Side-chain choices in a nanobody against an archaeal YcfA family protein

The starting design is a 124-residue nanobody, modelled against a YcfA family protein from Archaea. It sits with its binding loops along a strand of the target and against a nearby helix. Every structure and binding effect here is a computed prediction, and none is an experimental measurement.

Target sequence: MWTALSKIPLLSALKVIKTLSAFGYEPIRRTGSHIHLLHPETKRLVTVQNHPGIAIGTLISILIQADIERKDFLSHLK

Starting nanobody: DVQLVESGGGLVQPGGSLRLSCAASGRTDDLILIGWFRQAPGKEREFIGAIDLILGRTYYAVSEKGRFTISRDNSKNTLYLQMNSLRPEDTAVYYCAAALEIRGDNIARSFDYWGQGTLVTVSS

This is the structural model for those sequences.
């Protein structure tokens, strides 16, 4: 699981946000460099910093907040 | 503060087309949503549609599906409304509106900034 994430290039914030949208997350607000996404059914809130290269540890934290399994996220990555 | 200025309204014959523009200026970096509304004489203001400024997805009111297209030019901070197959019942003042935050399940109630409007008259 950890090794699979470390094999991909660092993802931009936009790429992460586009992939999260496939799981139902919608951007609802910006605060400086942070984009806040809400899942309208579960009411989960996820924050993604607008950065061209999201560190792997940060990505793992985002997926935990979003309640998304790492392999499911990877399968929707384009 | 955000300033919105609509343009492109005017008189058009039934069946015709018109493209409205909305120029946004001021504190535009924090906007999350921008869209179009209209208000016909004696009627409530009506949501037409909007575009989310993060993913570029468009949302249309069900009643306007198929004839109206929302698009934008990020380099110019400009929103467009392309209106085709116009009818006399499309006669209204058209407003550009913008939001800093989407609040609740009613997207139309999230808009805090409004332009002055541009009049569209559809008449033979």
């Amino acid at each position: 699981m950890w090794t699979a994430l470390s094999k991909i290039p660092l993802l931009s914030a936009l790429k992460v946000i586009k992939t999260l949208s496939a799981f139902g997350y919608e951007p609802i607000r910006r605060t400086g460099s942070h984009i806040h996404l809400l899942h309208p059914e579960t009411k989960r809130l996820v924050t993604v910093q607008n950065h061209p290269g999201i560190a792997i540890g940060t990505l793992i934290s985002i997926l935990i907040q979003a309640d998304i399994e790492r392999k499911d996220f990877l399968s929707h990555l384009k | 503060d955000v300033q919105l200025v609509e343009s492109g309204g005017g008189l058009v014959q039934p069946g015709g087309s018109l493209r409205l523009s909305c120029a946004a200026s001021g504190r535009t970096d924090d906007l999350i949503l921008i869209g179009w509304f209209r208000q016909a004489p004696g009627k409530e203001r009506e949501f037409i549609g909007a575009i989310d400024l993060i993913l570029g997805r468009t949302y249309y009111a069900v009643s306007e599906k198929g004839r109206f297209t929302i698009s934008r030019d990020n380099s110019k901070n400009t929103l467009y409304l392309q209106m085709n197959s116009l009818r006399p019942e499309d006669t209204a003042v058209y407003y550009c509106a913008a939001a800093l935050e989407i609040r609740g399940d009613n997207i139309a109630r999230s808009f805090d900034y409004w332009g002055q409007g541009t009049l569209v008259t559809v008449s033979s």

Numbering is sequential along each chain rather than by an antibody scheme. In CDR1, binder I32 lies along the target strand from P27 to R30, and the backbone of binder D29 hydrogen-bonds to target R30. In CDR2, binder I54 meets target I17, P27, R30 and I35, while binder L55 rests against target I17, K18 and P27. In CDR3, binder E101 leans on target R29, and binder I102 touches target I28, their backbones joined by a hydrogen bond.

Each mutant is built from the running best and compared with it. All substitutions are in the binder.

Problem. What happens when L31E puts a negative charge into CDR1?

Solution. The prediction is about level, and the starting design stays. Leucine only grazes target R30, whereas the glutamate residue hydrogen-bonds to it through the backbone. No salt bridge appears, so the new charge seems to go unused.

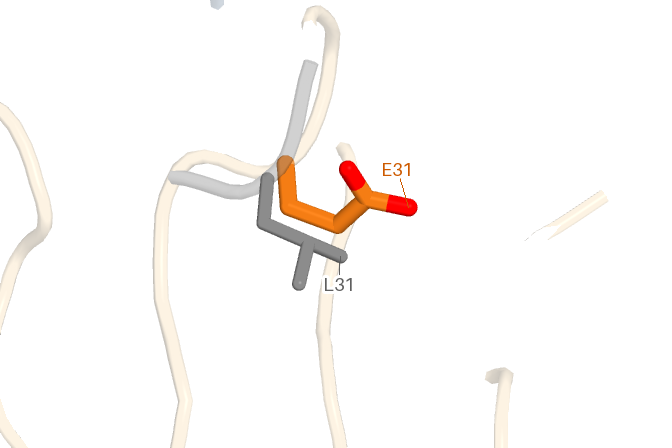
L31E is shown with no target residue near enough to draw; in close-ups the old side chain is gray, the new one orange and target residues blue. The close-ups each come from a single predicted structure, whose polar contacts are dashed; some don't hold up in repeat predictions, and the text doesn't count them.

Problem. How does I32Y, an aromatic ring in CDR1, fare?

Solution. It underperforms in silico and is set aside. Isoleucine fits along target P27, I28, R29 and R30, but the tyrosine mutant cannot be placed reliably. The ring may be too bulky to lie so close to the strand.

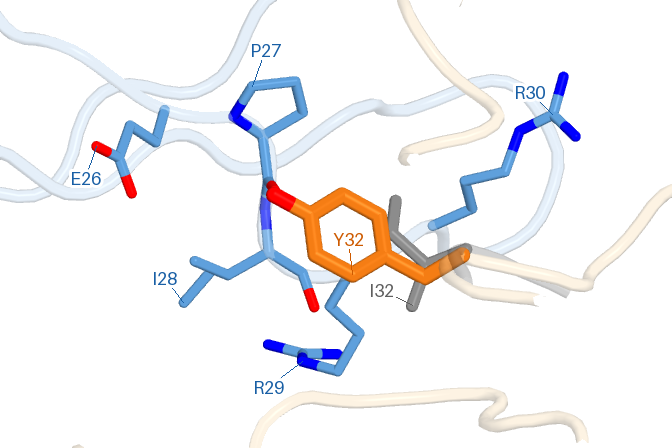
I32Y is laid onto the earlier design's pose, beside target E26 through R30.

Problem. D52N swaps an acid for its amide in CDR2. Does the difference matter?

Solution. D52N is predicted to strengthen binding and joins the running best. Aspartate hardly reaches target P27, while asparagine hydrogen-bonds to its backbone. An amide can donate a hydrogen to a backbone carbonyl, which a charged aspartate cannot, and that probably explains the gain. Contacts also appear elsewhere: binder L55 meets target S21, binder Y59 hydrogen-bonds to target E26, and binder E101 forms a salt bridge with target R29.

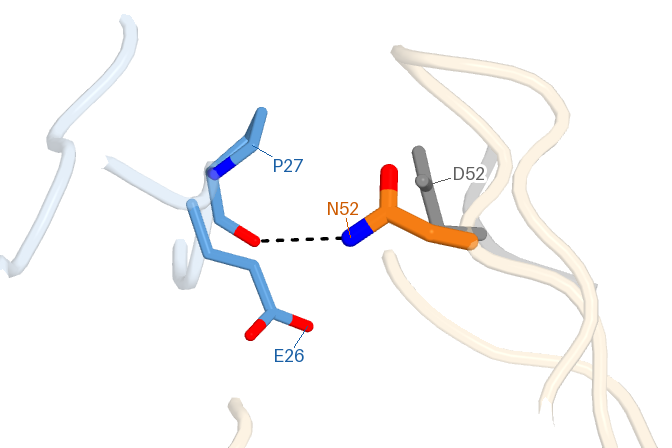
D52N appears beside target E26 and P27.

Problem. What does moving a side-chain branch do in CDR3, as in I102L?

Solution. The two designs roughly tie in silico, so isoleucine stays. Both residues touch target E26 and I28 and make the same backbone hydrogen bond with the latter. That bond needs no particular branching, which may be why the swap is tolerated.

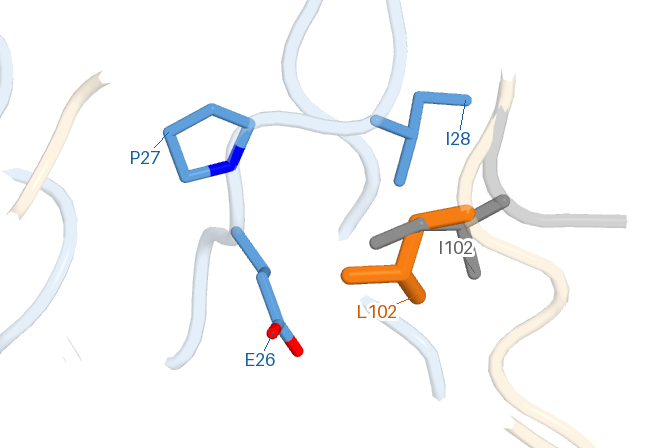
I102L is shown with target E26, P27 and I28.

Problem. I54W brings the largest side chain into CDR2. What follows?

Solution. The mutant comes out far behind in the prediction and is dropped. Isoleucine nestles among target I17, P27, R30 and I35, where helix and strands meet. With tryptophan the binding arrangement is uncertain, plausibly because a rigid double ring overfills that space.

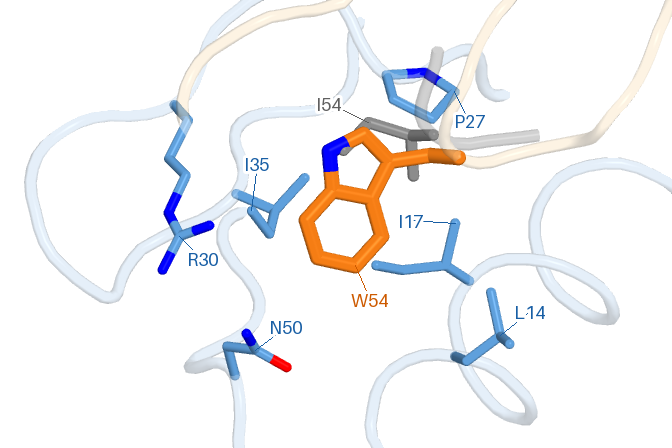
I54W is drawn among target L14, I17, P27, R30, I35 and N50.

Problem. I32L keeps size and hydrophobicity but alters shape. How does it compare?

Solution. It is predicted to bind worse, and I32 remains. Isoleucine covers target P27, I28 and R29, whereas leucine no longer reaches the arginine. Binder N52 also loses its hydrogen bond to target P27, suggesting that shape at this CDR1 position helps seat the neighbouring loop.

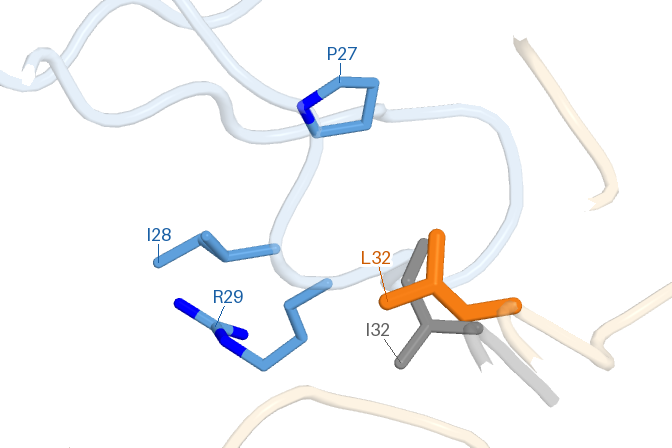
I32L appears with target P27, I28 and R29.

Problem. What if D29G removes a CDR1 side chain altogether?

Solution. Predicted binding is essentially unchanged, and the running best stands. Glycine makes the same backbone hydrogen bond to target R30 as aspartate, so the acidic side chain appears to contribute little.

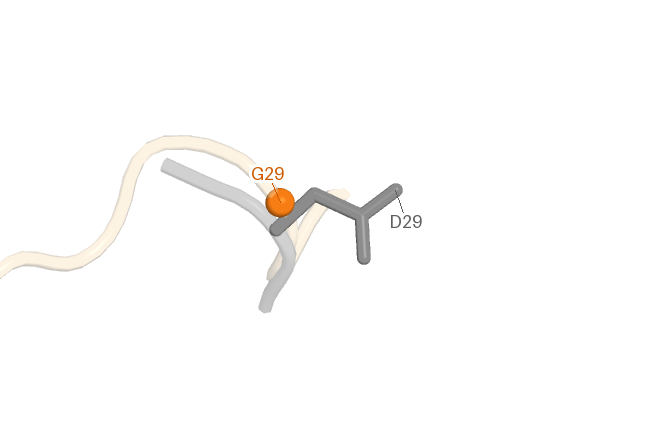
D29G is shown with no target residue close enough to include.

Problem. Where does N52W, an indole in place of an amide, land?

Solution. It underperforms by a wide margin in silico and is not kept. Asparagine bonds to the backbone of target P27, while the tryptophan mutant has no dependable placement. Tryptophan also has a hydrogen donor, but on a ring probably too large to present it in the same spot.

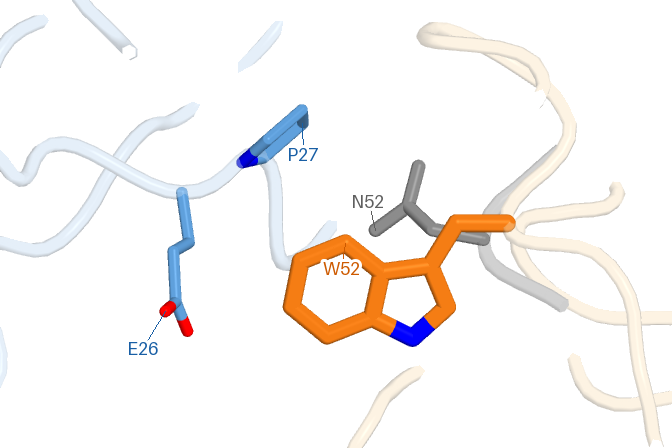
N52W is drawn next to target E26 and P27.

Problem. What is the effect of L53Y, which gives CDR2 a ring and a hydroxyl?

Solution. The substitution is predicted to weaken binding, so leucine stays. Leucine just brushes target R30, and tyrosine finds no lasting partner. Binder I32 also loses its contact with target P27, hinting at an indirect disturbance, though the local contacts do not explain the result.

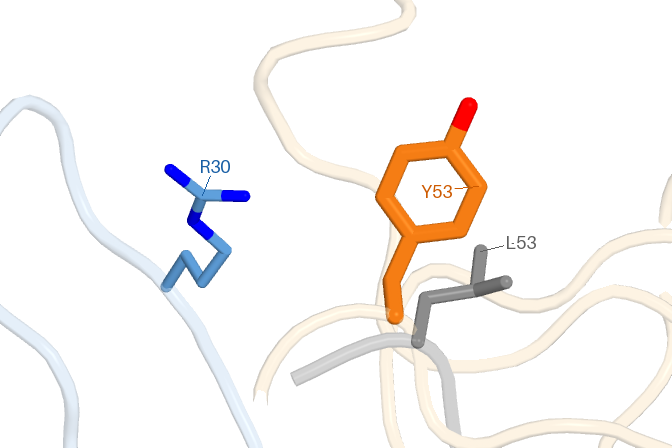
L53Y is shown near target R30.

Problem. L55I moves a branch closer to the CDR2 backbone. How does that play out?

Solution. This mutant comes out ahead in the prediction, making D52N/L55I the running best. Leucine touches target I17, K18, S21 and P27, yet isoleucine keeps only the proline. Elsewhere, binder D105 gains a salt bridge with target K43. The nanobody may settle differently, but the reduced contact at the substituted position does not itself account for the gain.

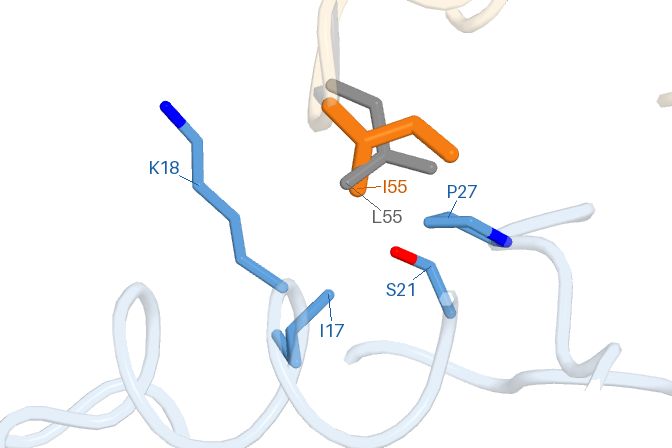
L55I appears with target I17, K18, S21 and P27.

Problem. What does I32F do, with its purely hydrocarbon ring?

Solution. It is predicted to bind far worse and is discarded. Phenylalanine retains isoleucine's contacts with target P27, I28 and R29 and adds target R30. Binder D30 gains a salt bridge with target R30, while binder E101 loses its own with target R29. Touching more of the target need not mean fitting it better. Since tyrosine and leucine also fall behind, the position seems to prefer isoleucine's particular shape.

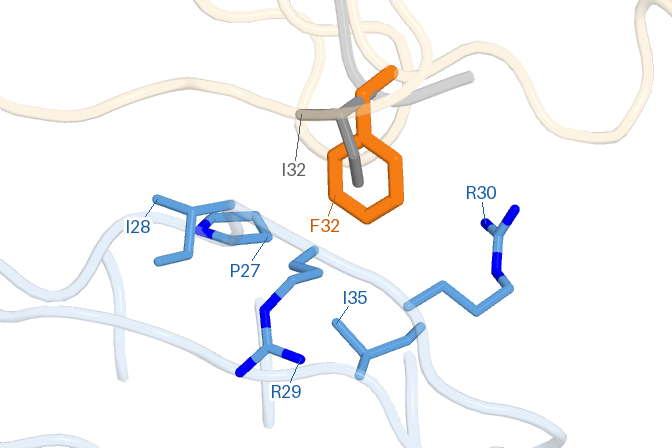
I32F is drawn with target P27 through R30 and I35.

Problem. How does a flexible, sulfur-containing chain do in N52M?

Solution. It falls far behind in the prediction, and asparagine stays. No trustworthy pose emerges for the mutant. Methionine cannot donate the hydrogen bond that asparagine gives the backbone of target P27, and flexibility apparently does not compensate.

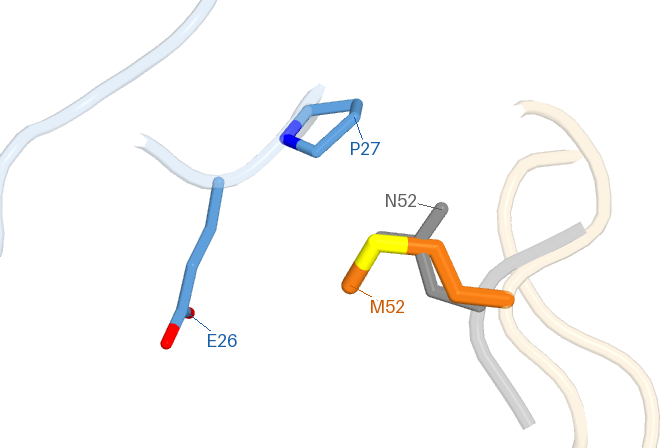
N52M appears alongside target E26 and P27.

Problem. D29S trades a charge for a small hydroxyl. Which way does the prediction go?

Solution. It hardly moves, and aspartate is retained. Serine preserves the backbone hydrogen bond to target R30, as glycine does, again suggesting that the charge is dispensable.

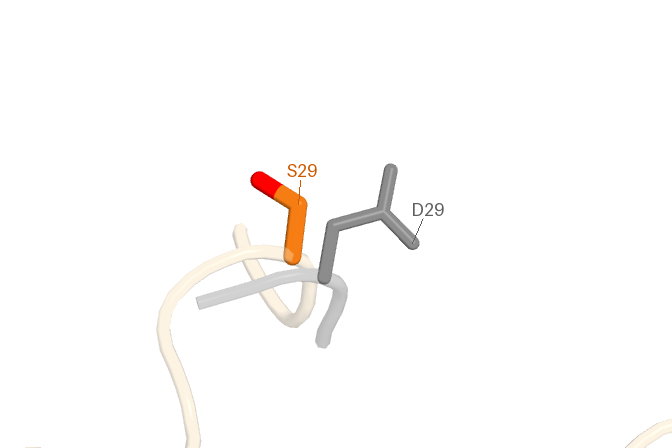
D29S is shown without target residues, as none lies close enough.

Problem. And what of D29F, a large hydrophobe at the same position?

Solution. It finishes about even in silico and is not adopted. The backbone hydrogen bond to target R30 gives way to phenylalanine resting against that arginine. One interaction may offset the other, or neither may matter much.

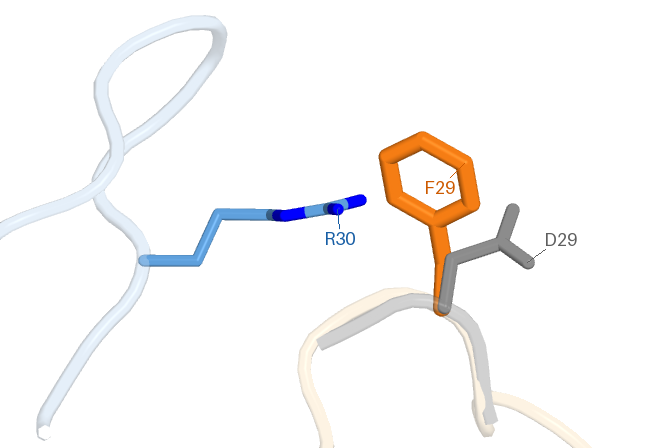
D29F is drawn beside target R30.

Problem. I54T keeps a branched side chain but makes it smaller and polar. What results?

Solution. The mutant underperforms in silico, leaving isoleucine in place. In the running best, isoleucine contacts target P27 and R30, while threonine reaches only the proline. Binder D29 also loses its hydrogen bond to target R30, binder I32 its contact with target R29, and binder D105 its salt bridge with target K43. Taken with tryptophan, this suggests a space suited to a medium-sized hydrophobe.

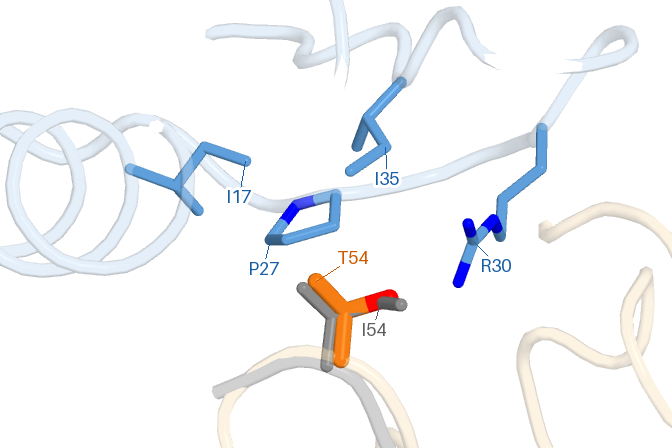
I54T appears among target I17, P27, R30 and I35.

Problem. How does N52I fare, with a nonpolar side chain nearer asparagine's size?

Solution. It is predicted to weaken binding greatly and is left out. The mutant's position on the target is unresolved. Isoleucine's side chain has no donor to replace asparagine's bond to the backbone of target P27, so chemistry probably matters here as well as size.

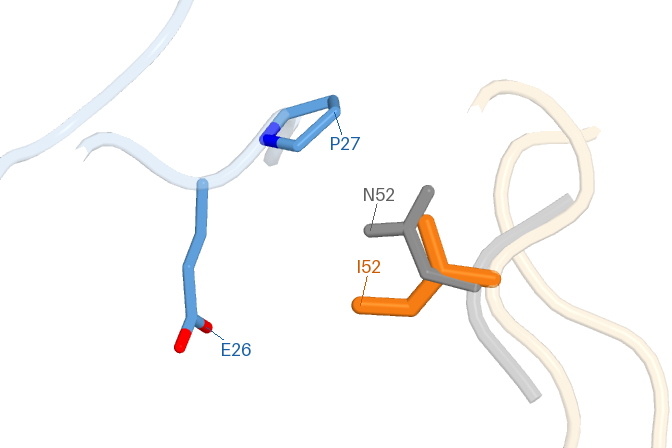
N52I is shown with target E26 and P27.

Problem. N52Y offers a hydroxyl on an aromatic ring. What does that change?

Solution. The mutant is predicted to bind much worse, so N52 stays. Again no reliable pose is found. Tyrosine can donate a hydrogen bond, but likely reaches too far to copy asparagine's bond to target P27. All the variants at this position are consistent with a need for a short donor.

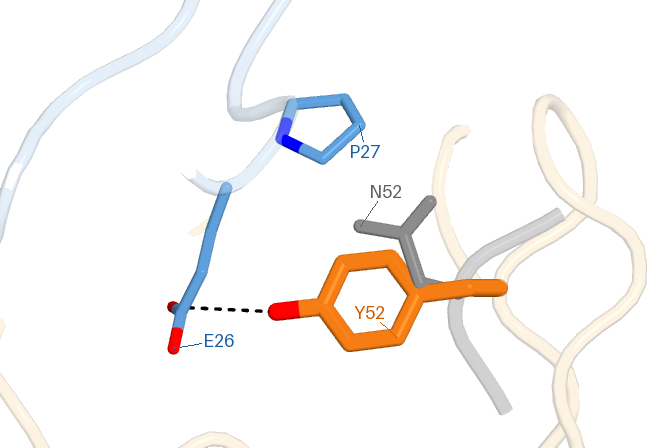
N52Y is pictured beside target E26 and P27.

Problem. What happens when G104L adds a side chain to CDR3?

Solution. It outperforms the running best in silico and is carried forward. Glycine has no consistent contact with the target, whereas leucine lies against target E26, I28, L38 and P40. Covering this largely hydrophobic patch is the likely benefit. Binder R57 also comes to rest against target E26. The gain holds even though binder I102 loses contact with target E26 and binder D105 gives up its salt bridge with target K43.

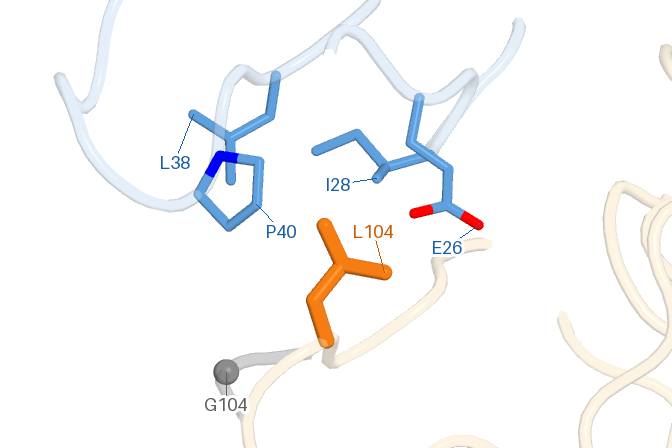
G104L is shown with the old binder laid onto the new pose, beside target E26, I28, L38 and P40.

Problem. Y59R introduces a positive charge in CDR2. How does it compare?

Solution. The prediction is much the same, and tyrosine stays. Its hydrogen bond to target E26 becomes a salt bridge with arginine. Binder N52 gains a hydrogen bond to that same glutamate, while binder R57 no longer rests against it. The mutant seems to reshuffle the glutamate's partners without net benefit.

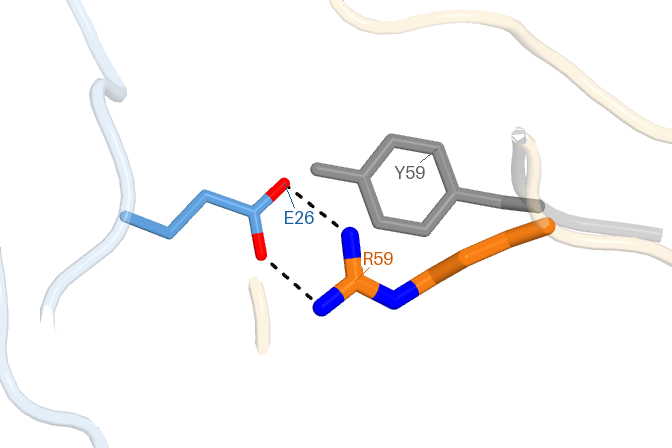
Y59R appears next to target E26.

The best design of the series is D52N/L55I/G104L. It is predicted to bind far better than the start, and its interface is modelled with confidence.

Its sequence: DVQLVESGGGLVQPGGSLRLSCAASGRTDDLILIGWFRQAPGKEREFIGAINLIIGRTYYAVSEKGRFTISRDNSKNTLYLQMNSLRPEDTAVYYCAAALEIRLDNIARSFDYWGQGTLVTVSS

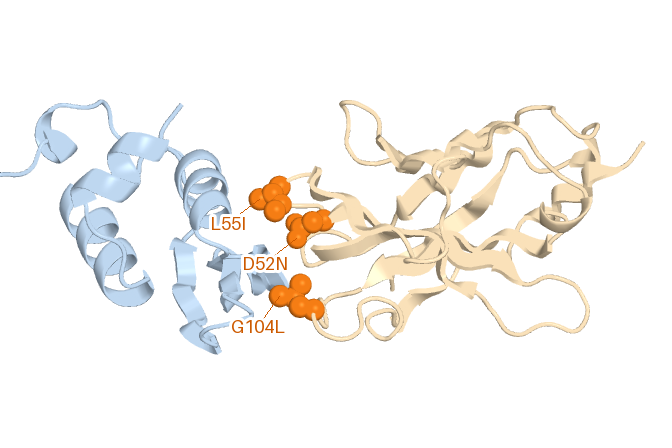
The whole final complex shows the target in pale blue and the binder in pale orange, with the side chains of D52N/L55I/G104L as orange spheres.

What, then, does this target want from a binder? The predictions favor a close fit along the target strand from E26 to R30, with hydrogen bonds to its backbone. At binder position 52 they favor asparagine, a short donor for target P27. Binder position 102 bonds backbone to backbone with target I28 and accepts isoleucine or leucine.

Around those bonds, the predictions favor medium-sized aliphatic side chains on the binder: isoleucine at 32 along the strand, isoleucine at 54 among target I17, P27, R30 and I35, isoleucine at 55 against target P27, and leucine at 104 over target I28, L38 and P40.

Polar residues complete the modelled interface. Binder R57 forms a salt bridge with target E26, binder Y59 hydrogen-bonds to the same residue, binder D30 bonds to the backbone of target G32, and binder E101 lies against target R29. Binder positions 29, 31 and 59 tolerate the substitutions tried, with no clear gain.

The predictions argue against aromatic rings at binder positions 32, 52, 53 and 54, an acid or a nonpolar chain at 52, threonine at 54, and even the modest change to leucine at 32.